Minibinder variants against a CdiI immunity protein domain-containing protein

The target was a bacterial CdiI immunity protein domain-containing protein.

Target sequence: MTRDETVIGECLRTAVEGPFFPDGELHTLLGLFREELAAVLEAWPTFHDVETQRDAVNGTLNNLLNHPHAEWASWPRYISAAPEEVAAVYERWWSANARAD

Starting binder sequence: SSRSAAQITRKDRKASKETERLFNRLLGPVAALKKAKAAGISSGEFKKLVKKAWDGFEKELNKVLEKIKDDKELVKDIESTAEKWKTYLASL

Predicted starting complex, target first:
């Protein structure tokens, strides 16, 4: 996997397993249930449903960066990349996936 | 209010997508307002604009809640998420 794919995989795992999104918040913010997100994580960086994978990555990165989860102190336990690096990964990923649409 | 993959229906996914769109009405605009505050708008102007964003969101929130009022689990999830946003915005 590329560095960006590795970082995204960490973010997906963080959303599934970490304290950032309780179940009720997770699906209301991401448009996916935790079980669906876990399936995307398990197959990462591939998935049989490209639209669901795109929604999972977009929702995860956007909400980790911009939703008021109040878990910034927990971030280094789960994600090796600083928030600034994740934001840059998100921009590169979105640019590539917007063209794929 | 957790759900297993076997219990997730097409209706549940549609509802979840609609609520995601609802909260996206805050996510982007609030992030933009925080950048504007860092760029020098006054604290008073910032708070006025945040309240305006919340008031607009709250009108849409109430429409969504009325539409889905019979789905008590979804109502609870939306209200919990919205309360976190309200508390956060009040702290800014």
């Amino acid at each position: 996997m590329t560095r960006d794919e590795t970082v995204i995989g960490e973010c997906l795992r963080t959303a599934v397993e970490g304290p950032f999104f309780p179940d009720g918040e997770l699906h209301t913010l991401l448009g996916l249930f935790r079980e669906e997100l876990a399936a995307v994580l398990e197959a990462w960086p591939t998935f049989h449903d490209v639209e669901t994978q795109r929604d999972a990555v977009n929702g995860t990165l956007n909400n980790l960066l911009n939703h008021p989860h109040a878990e910034w102190a927990s971030w280094p336990r789960y994600i090796s990349a600083a928030p600034e690096e994740v934001a840059a990964v998100y921009e590169r990923w979105w640019s590539a996936n917007a063209r794929a649409d | 209010s957790s759900r297993s993959a076997a219990q997730i229906t097409r209706k549940d996914r549609k509802a979840s997508k609609e609520t995601e769109r609802l909260f996206n009405r805050l996510l982007g605009p609030v992030a933009a307002l925080k950048k504007a505050k860092a760029a020098g708008i006054s604290s008073g102007e910032f708070k006025k604009l945040v309240k305006k964003a919340w008031d607009g969101f709250e009108k849409e929130l109430n429409k969504v809640l009325e539409k889905i009022k019979d789905d008590k689990e979804l109502v609870k999830d939306i209200e919990s998420t919205a309360e976190k946003w309200k508390t956060y915005l009040a702290s800014l």

Every structure and binding outcome described here was predicted by computation, and none was measured.

Candidate 1. The starting binder served as the reference, meaning the best design so far, on which each substitution was made. F23→Y added a hydroxyl to a helix 1 ring that rested against target T28 and L29. Predicted binding was far worse than that of the reference. Tyrosine kept both contacts, but binder L27 lost target N66 and H67. The hydroxyl may have been hard to accommodate without disturbing nearby packing.

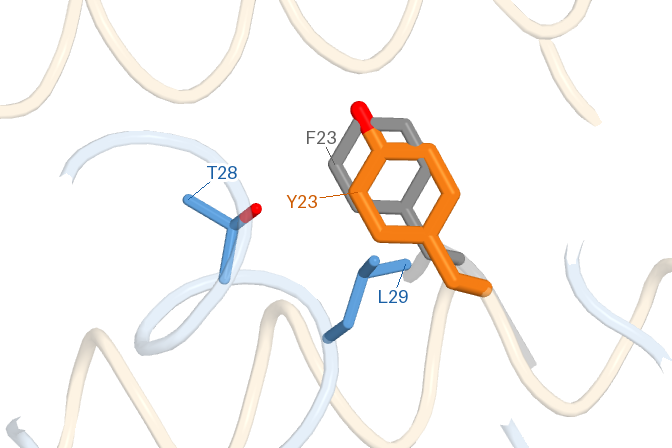
Binder F23→Y beside target T28 and L29, with the old side chain gray, the new one orange and target residues blue. Throughout, dashed lines are the polar contacts of just the one model drawn; the text follows the consensus of the predictions, so the two can differ.

Candidate 2. D12→P replaced a helix 1 aspartate that lay against target F33. The predicted outcome was a large loss of affinity. Proline made no lasting target contact, binder S16 lost its hydrogen bond to the target H27 backbone, and binder R13 and K17 lost packing against target E36 and G31, respectively. Proline lacks a backbone hydrogen-bond donor and probably distorted this stretch of helix.

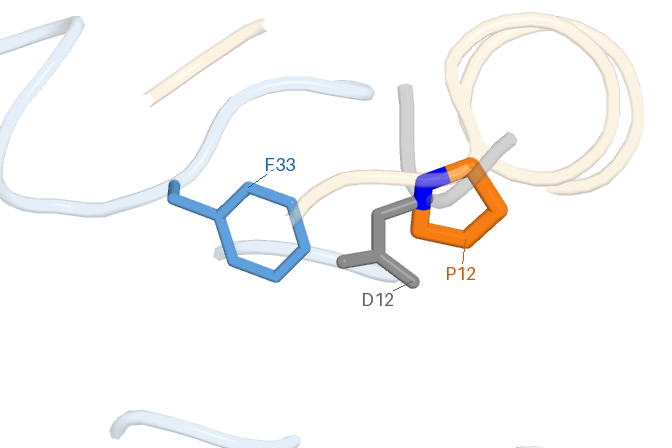
Binder D12→P with target F33.

Candidate 3. S1→K altered the first residue of the binder's N-terminal loop, which had no persistent contact with the target. The substitution appeared inconsequential for predicted binding and was not kept. Lysine found no partner either, presumably because the position lay outside the interface.

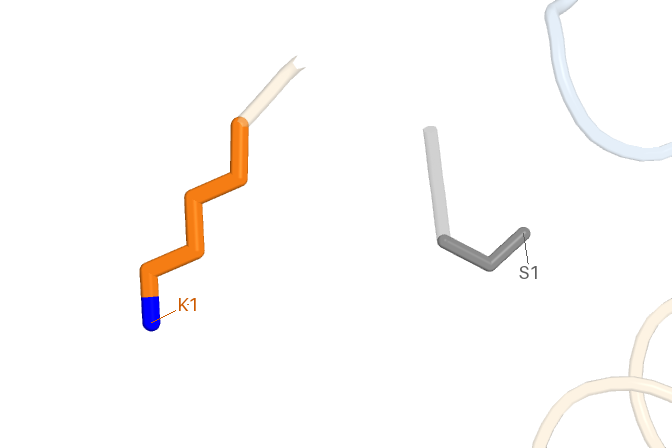
Binder S1→K, with the old binder laid onto the new pose and no target residue near enough to draw.

Candidate 4. D12→L put a hydrophobic side chain in place of the helix 1 aspartate touching target F33. Next to the reference, this variant was predicted to bind far worse. Leucine still met F33, but binder I8 lost target F33 and E36, and binder L27 lost target H67. Although leucine generally suits an aromatic neighbour, here it may have displaced the binder's loop.

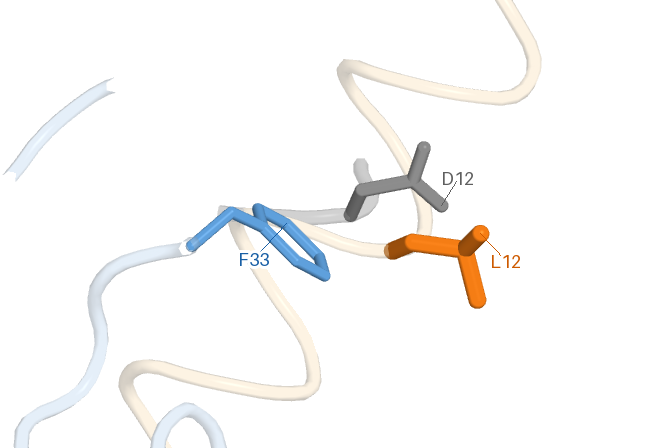
Binder D12→L with target F33.

Candidate 5. T81→K replaced a helix 3 threonine that hydrogen-bonded to target T28 and sat against target L29. Computed binding was far worse than that of the reference. The binder could not be placed reliably, so no new contacts could be read. A long, charged side chain probably did not fit the space threonine had occupied.

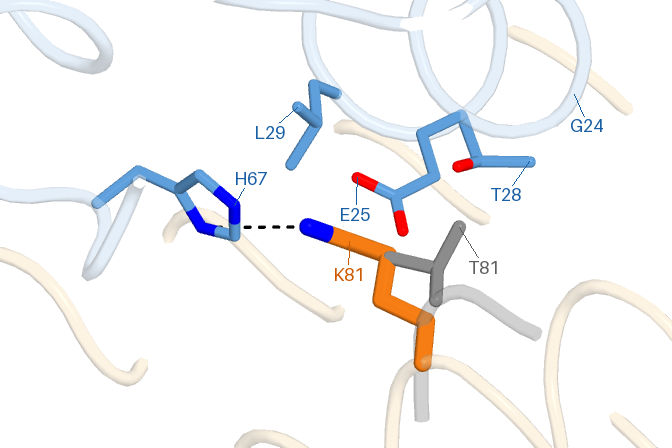
Binder T81→K with target G24, E25, T28, L29 and H67.

Candidate 6. T19→I removed the hydroxyl from a helix 1 residue in contact with target T28 and enlarged it. The prediction was a loss of affinity. Isoleucine only grazed T28, and the binder shifted. Binder R13 left target E36 for target E51 and D55, binder E20 gained a hydrogen bond to target N58, and binder D12 lost target F33. The smaller, polar threonine seemed to support a better seating of the helix.

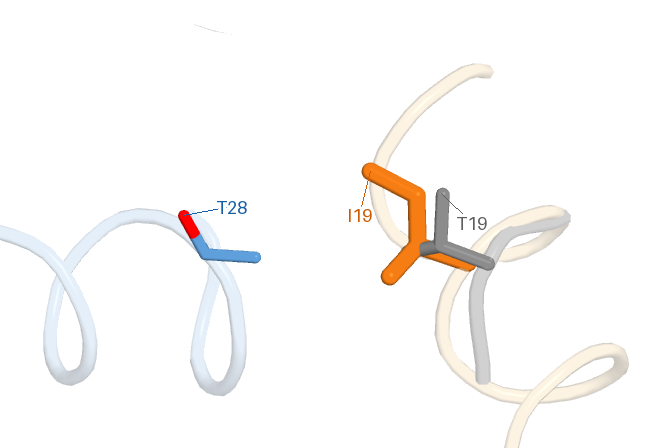
Binder T19→I near target T28, with the old binder laid onto the new pose.

Candidate 7. S16→R replaced a helix 1 serine that hydrogen-bonded to the target H27 backbone and touched target G31 and F33. The substitution appeared detrimental to modelled binding. Arginine kept the G31 and F33 contacts, hydrogen-bonded to the G31 backbone and formed a salt bridge with target E36. However, binder R13 lost its packing against E36, and binder K17 and E20 lost theirs against G31. The large side chain likely gained its contacts by crowding out its neighbours.

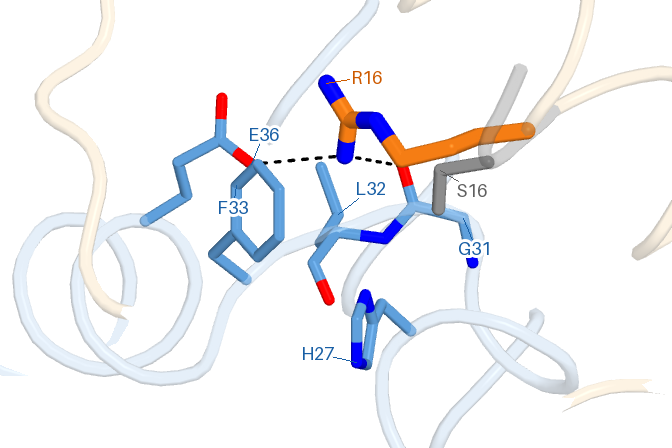
Binder S16→R with target H27, G31, L32, F33 and E36.

Candidate 8. E20→D shortened a helix 1 glutamate that lay along target L29, L30 and G31 and shared a backbone-to-backbone hydrogen bond with target T28. Compared with the reference, the variant was expected to bind worse. Aspartate retained all these contacts, and binder K17 gained a hydrogen bond to the target G31 backbone, so the contacts did not explain the decline.

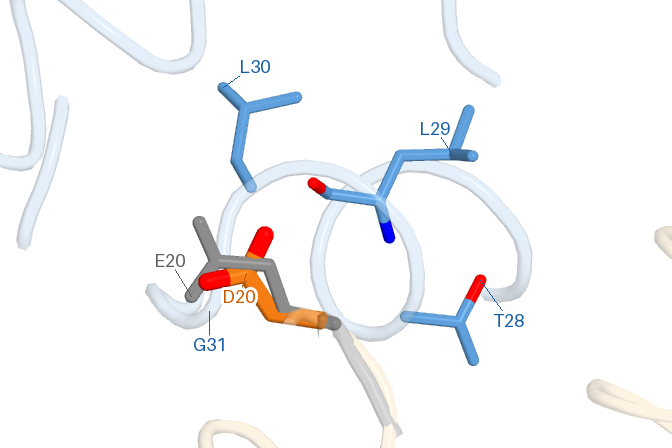
Binder E20→D with target T28, L29, L30 and G31.

Candidate 9. T81→H placed a ring where the helix 3 threonine hydrogen-bonded to target T28 and touched target L29. Predicted binding fell far below that of the reference. No dependable arrangement of the complex emerged. Histidine can also form hydrogen bonds, which suggested that polarity was not enough without threonine's compact shape.

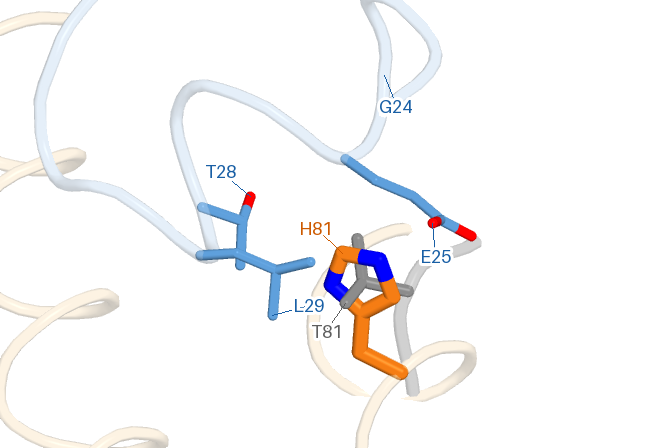
Binder T81→H with target G24, E25, T28 and L29.

Candidate 10. D12→I exchanged the helix 1 aspartate beside target F33 for a β-branched hydrophobic residue. The computed outcome was a large loss of affinity. Isoleucine touched F33, while binder I8 lost target F33 and E36, as it had with leucine. The hydrogen bond from binder S16 moved from the backbone of target H27 to its side chain. Aspartate may have mattered more for the local shape of the binder than for touching F33.

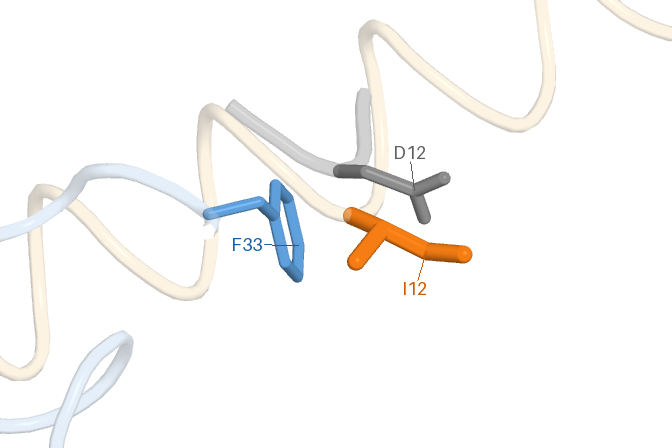
Binder D12→I with target F33.

Candidate 11. W85→V replaced a helix 3 tryptophan that hydrogen-bonded to target H67 and leaned on both H67 and target P68. The substitution appeared strongly beneficial to predicted binding, and this candidate became the reference. Valine kept only the P68 contact. Elsewhere, binder A5 settled against target F33 and E36 and made a backbone hydrogen bond to target E35. Binder I8 and R13 lost packing against E36, and binder D12 left F33. Removing the bulky ring may have let the whole binder seat more favorably.

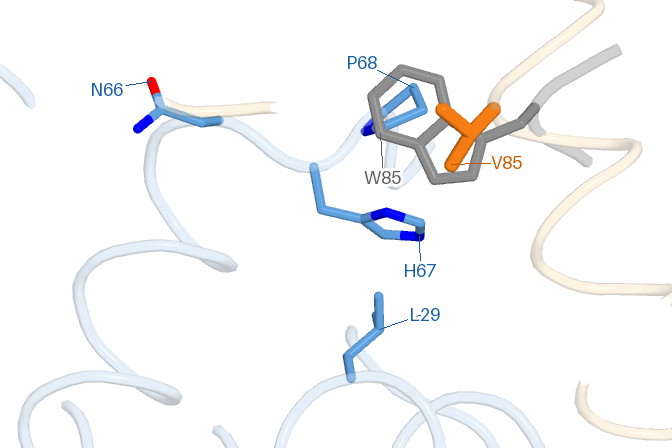
Binder W85→V with target L29, N66, H67 and P68.

Candidate 12. R3→M, made on the reference now carrying V85, replaced a loop arginine that only brushed target F33. Next to that reference, the variant was predicted to bind far worse. Methionine held no stable target contact, and binder A5 lost target F33, E35 and E36, although binder T19 and E20 gained hydrogen bonds to the target T28 backbone. The positive charge may have helped keep the loop near this acidic patch.

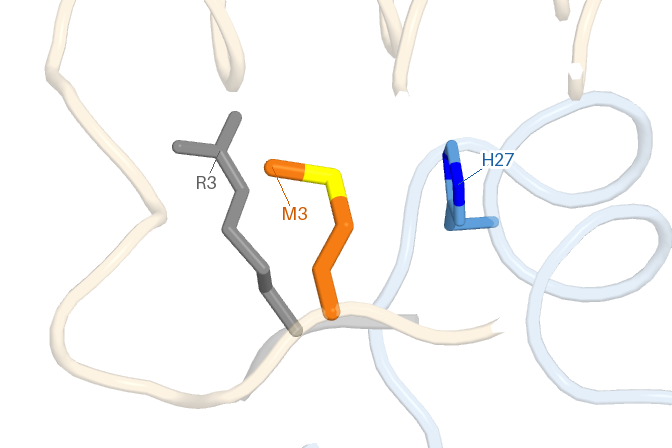
Binder R3→M with target H27.

Candidate 13. T81→Y enlarged the helix 3 threonine, which now nestled among target E25, T28 and L29. Modelled binding was far worse than that of the reference. As with lysine and histidine, the binder's position on the target was left uncertain. The simplest inference was that this site had no room for a larger side chain.

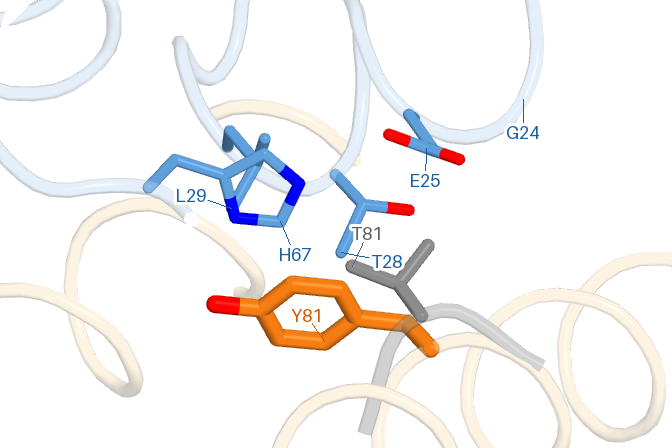
Binder T81→Y, with the variant laid onto the earlier design's pose, near target G24, E25, T28, L29 and H67.

Candidate 14. V85→N put a polar residue of similar size in place of the helix 3 valine touching target P68. The predicted outcome was essentially no change in affinity, and valine stayed. Asparagine kept the P68 contact, and binder K84 gained packing against target E25. Size seemed to matter more than hydrophobicity here.

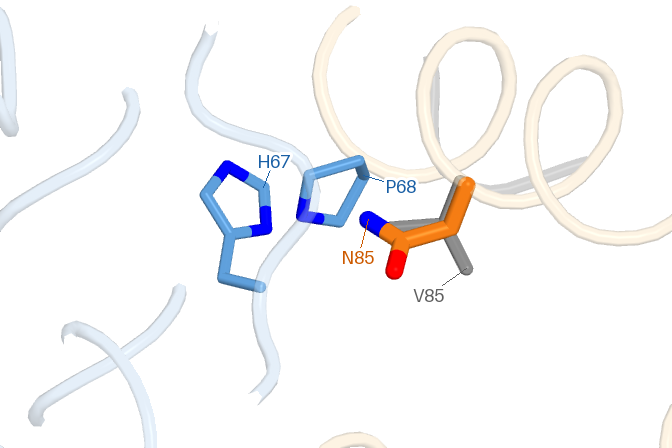
Binder V85→N with target H67 and P68.

Candidate 15. V85→A trimmed the same valine, beside target P68, to a methyl group. The substitution appeared strongly detrimental to computed binding. Alanine scarcely reached target H67 and P68, and binder A5 lost target F33, E35 and E36. Binder I8, D12 and S16 regained contacts seen in the starting design. Together with tryptophan and asparagine, this suggested that an intermediate size positioned the binder best.

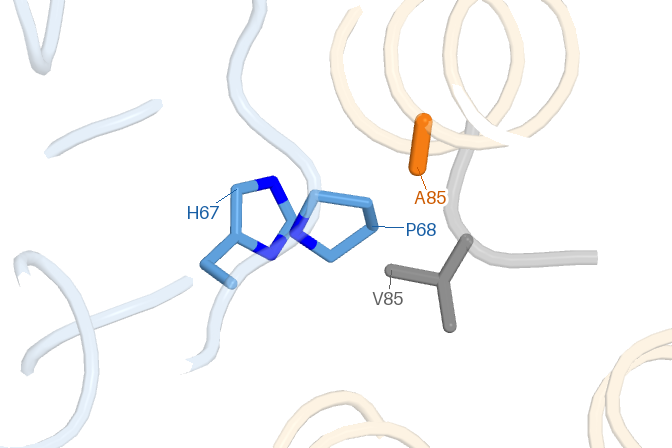
Binder V85→A with target H67 and P68.

Candidate 16. R13→L replaced the helix 1 arginine that formed a salt bridge with target E36. Relative to the reference, the variant was expected to bind far worse. Leucine made only glancing contact with target F33 and E36, and binder A5 lost its packing against both. Binder R3 and D12 gained contact with F33, and binder S16 with target H27, but these apparently could not replace the charge pair.

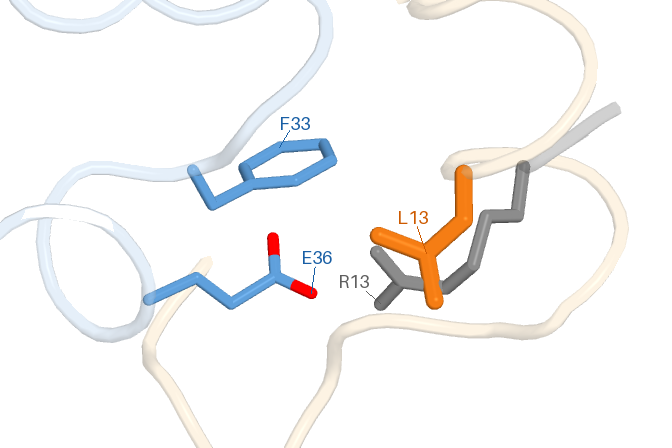
Binder R13→L with target F33 and E36.

Candidate 17. I78→K changed a helix 3 isoleucine that lay at the edge of contact with target T28. Predicted binding was on par with that of the reference, which was retained. Lysine rested against T28, binder D12 met target F33, and binder S16 met target H27 and G31, while binder A5 lost target F33, E35 and E36. Gains and losses may have cancelled, implying that the A5 contacts were not indispensable.

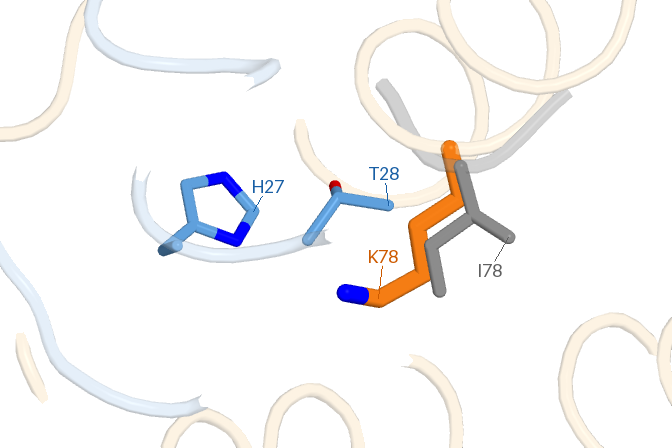
Binder I78→K with target H27 and T28.

Candidate 18. E20→M swapped the helix 1 glutamate lying along target L29, L30 and G31 for an uncharged residue of similar length. The prediction was a gain of affinity, and this candidate became the reference. Methionine kept those contacts and also reached target D55, while binder R3 came to rest on target F33. It probably suited the leucine-rich surface while removing a negative charge from the vicinity of D55.

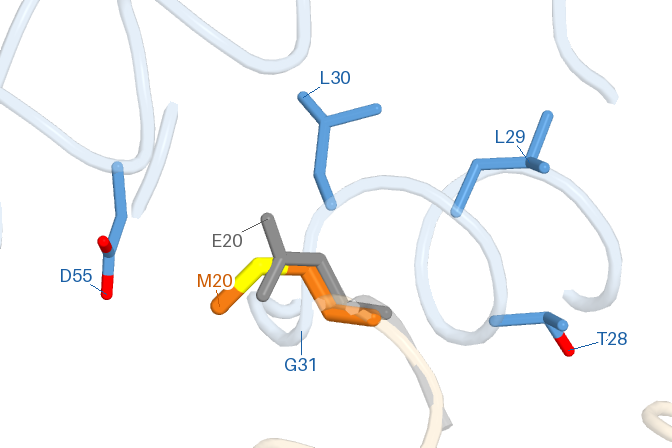
Binder E20→M with target T28, L29, L30, G31 and D55.

Candidate 19. M20→K introduced a positive charge where methionine touched target L29, L30, G31 and D55. The substitution appeared inconsequential for modelled binding, and methionine stayed. Lysine kept L30 and G31 and formed a salt bridge with D55, but lost L29 and approached the like-charged target R99. Binder D77 gained packing and a hydrogen bond with target H27, while binder S16 lost its hydrogen bond there. Repulsion and lost packing may have offset the salt bridge.

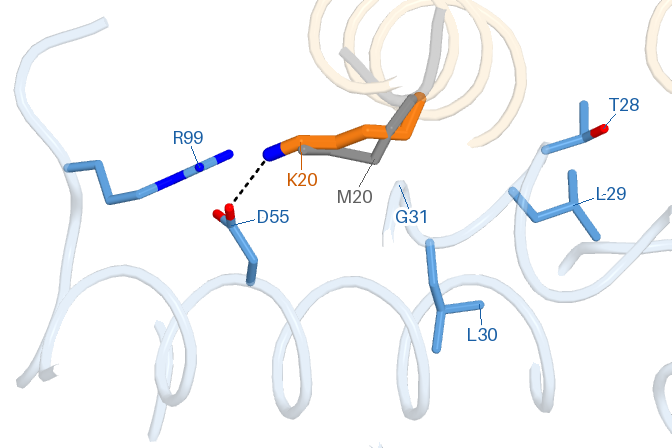
Binder M20→K with target T28, L29, L30, G31, D55 and R99.

The best design overall was candidate 18, which carried W85→V and E20→M. It was predicted to bind far better than the starting binder, and its interface was modelled with confidence.

Final binder sequence: SSRSAAQITRKDRKASKETMRLFNRLLGPVAALKKAKAAGISSGEFKKLVKKAWDGFEKELNKVLEKIKDDKELVKDIESTAEKVKTYLASL

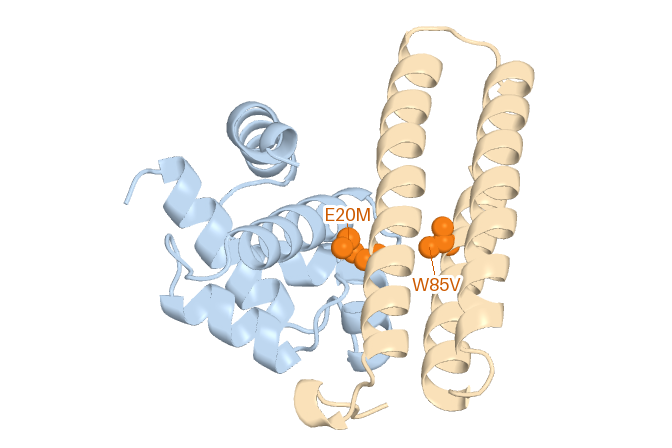
The whole final complex, with the target pale blue, the binder pale orange and the side chains changed by W85→V and E20→M as orange spheres.

The predictions favored a binder that fitted closely over target T28 to G31, using phenylalanine at binder position 23, threonines at 19 and 81, and a long, non-acidic side chain at 20, where methionine and lysine did about equally well. Beside target P68, they favored a medium-sized residue at binder position 85, either valine or asparagine. Around target F33 and E36, they favored keeping binder R3, D12 and the salt-bridging R13, with a small serine at 16 hydrogen-bonding to target H27. Binder K17, K35 and K84 also formed modelled salt bridges with target D55, E91 and E25, respectively, though these positions were never varied.

The predictions weighed most heavily against larger residues at binder position 81, tryptophan or alanine at 85, tyrosine at 23, proline or branched hydrophobic residues at 12, and hydrophobic replacements for R3 or R13. Arginine at 16, isoleucine at 19 and aspartate at 20 carried smaller but clear predicted costs. Added contacts at one position were a poor guide to predicted affinity when neighbouring residues lost theirs.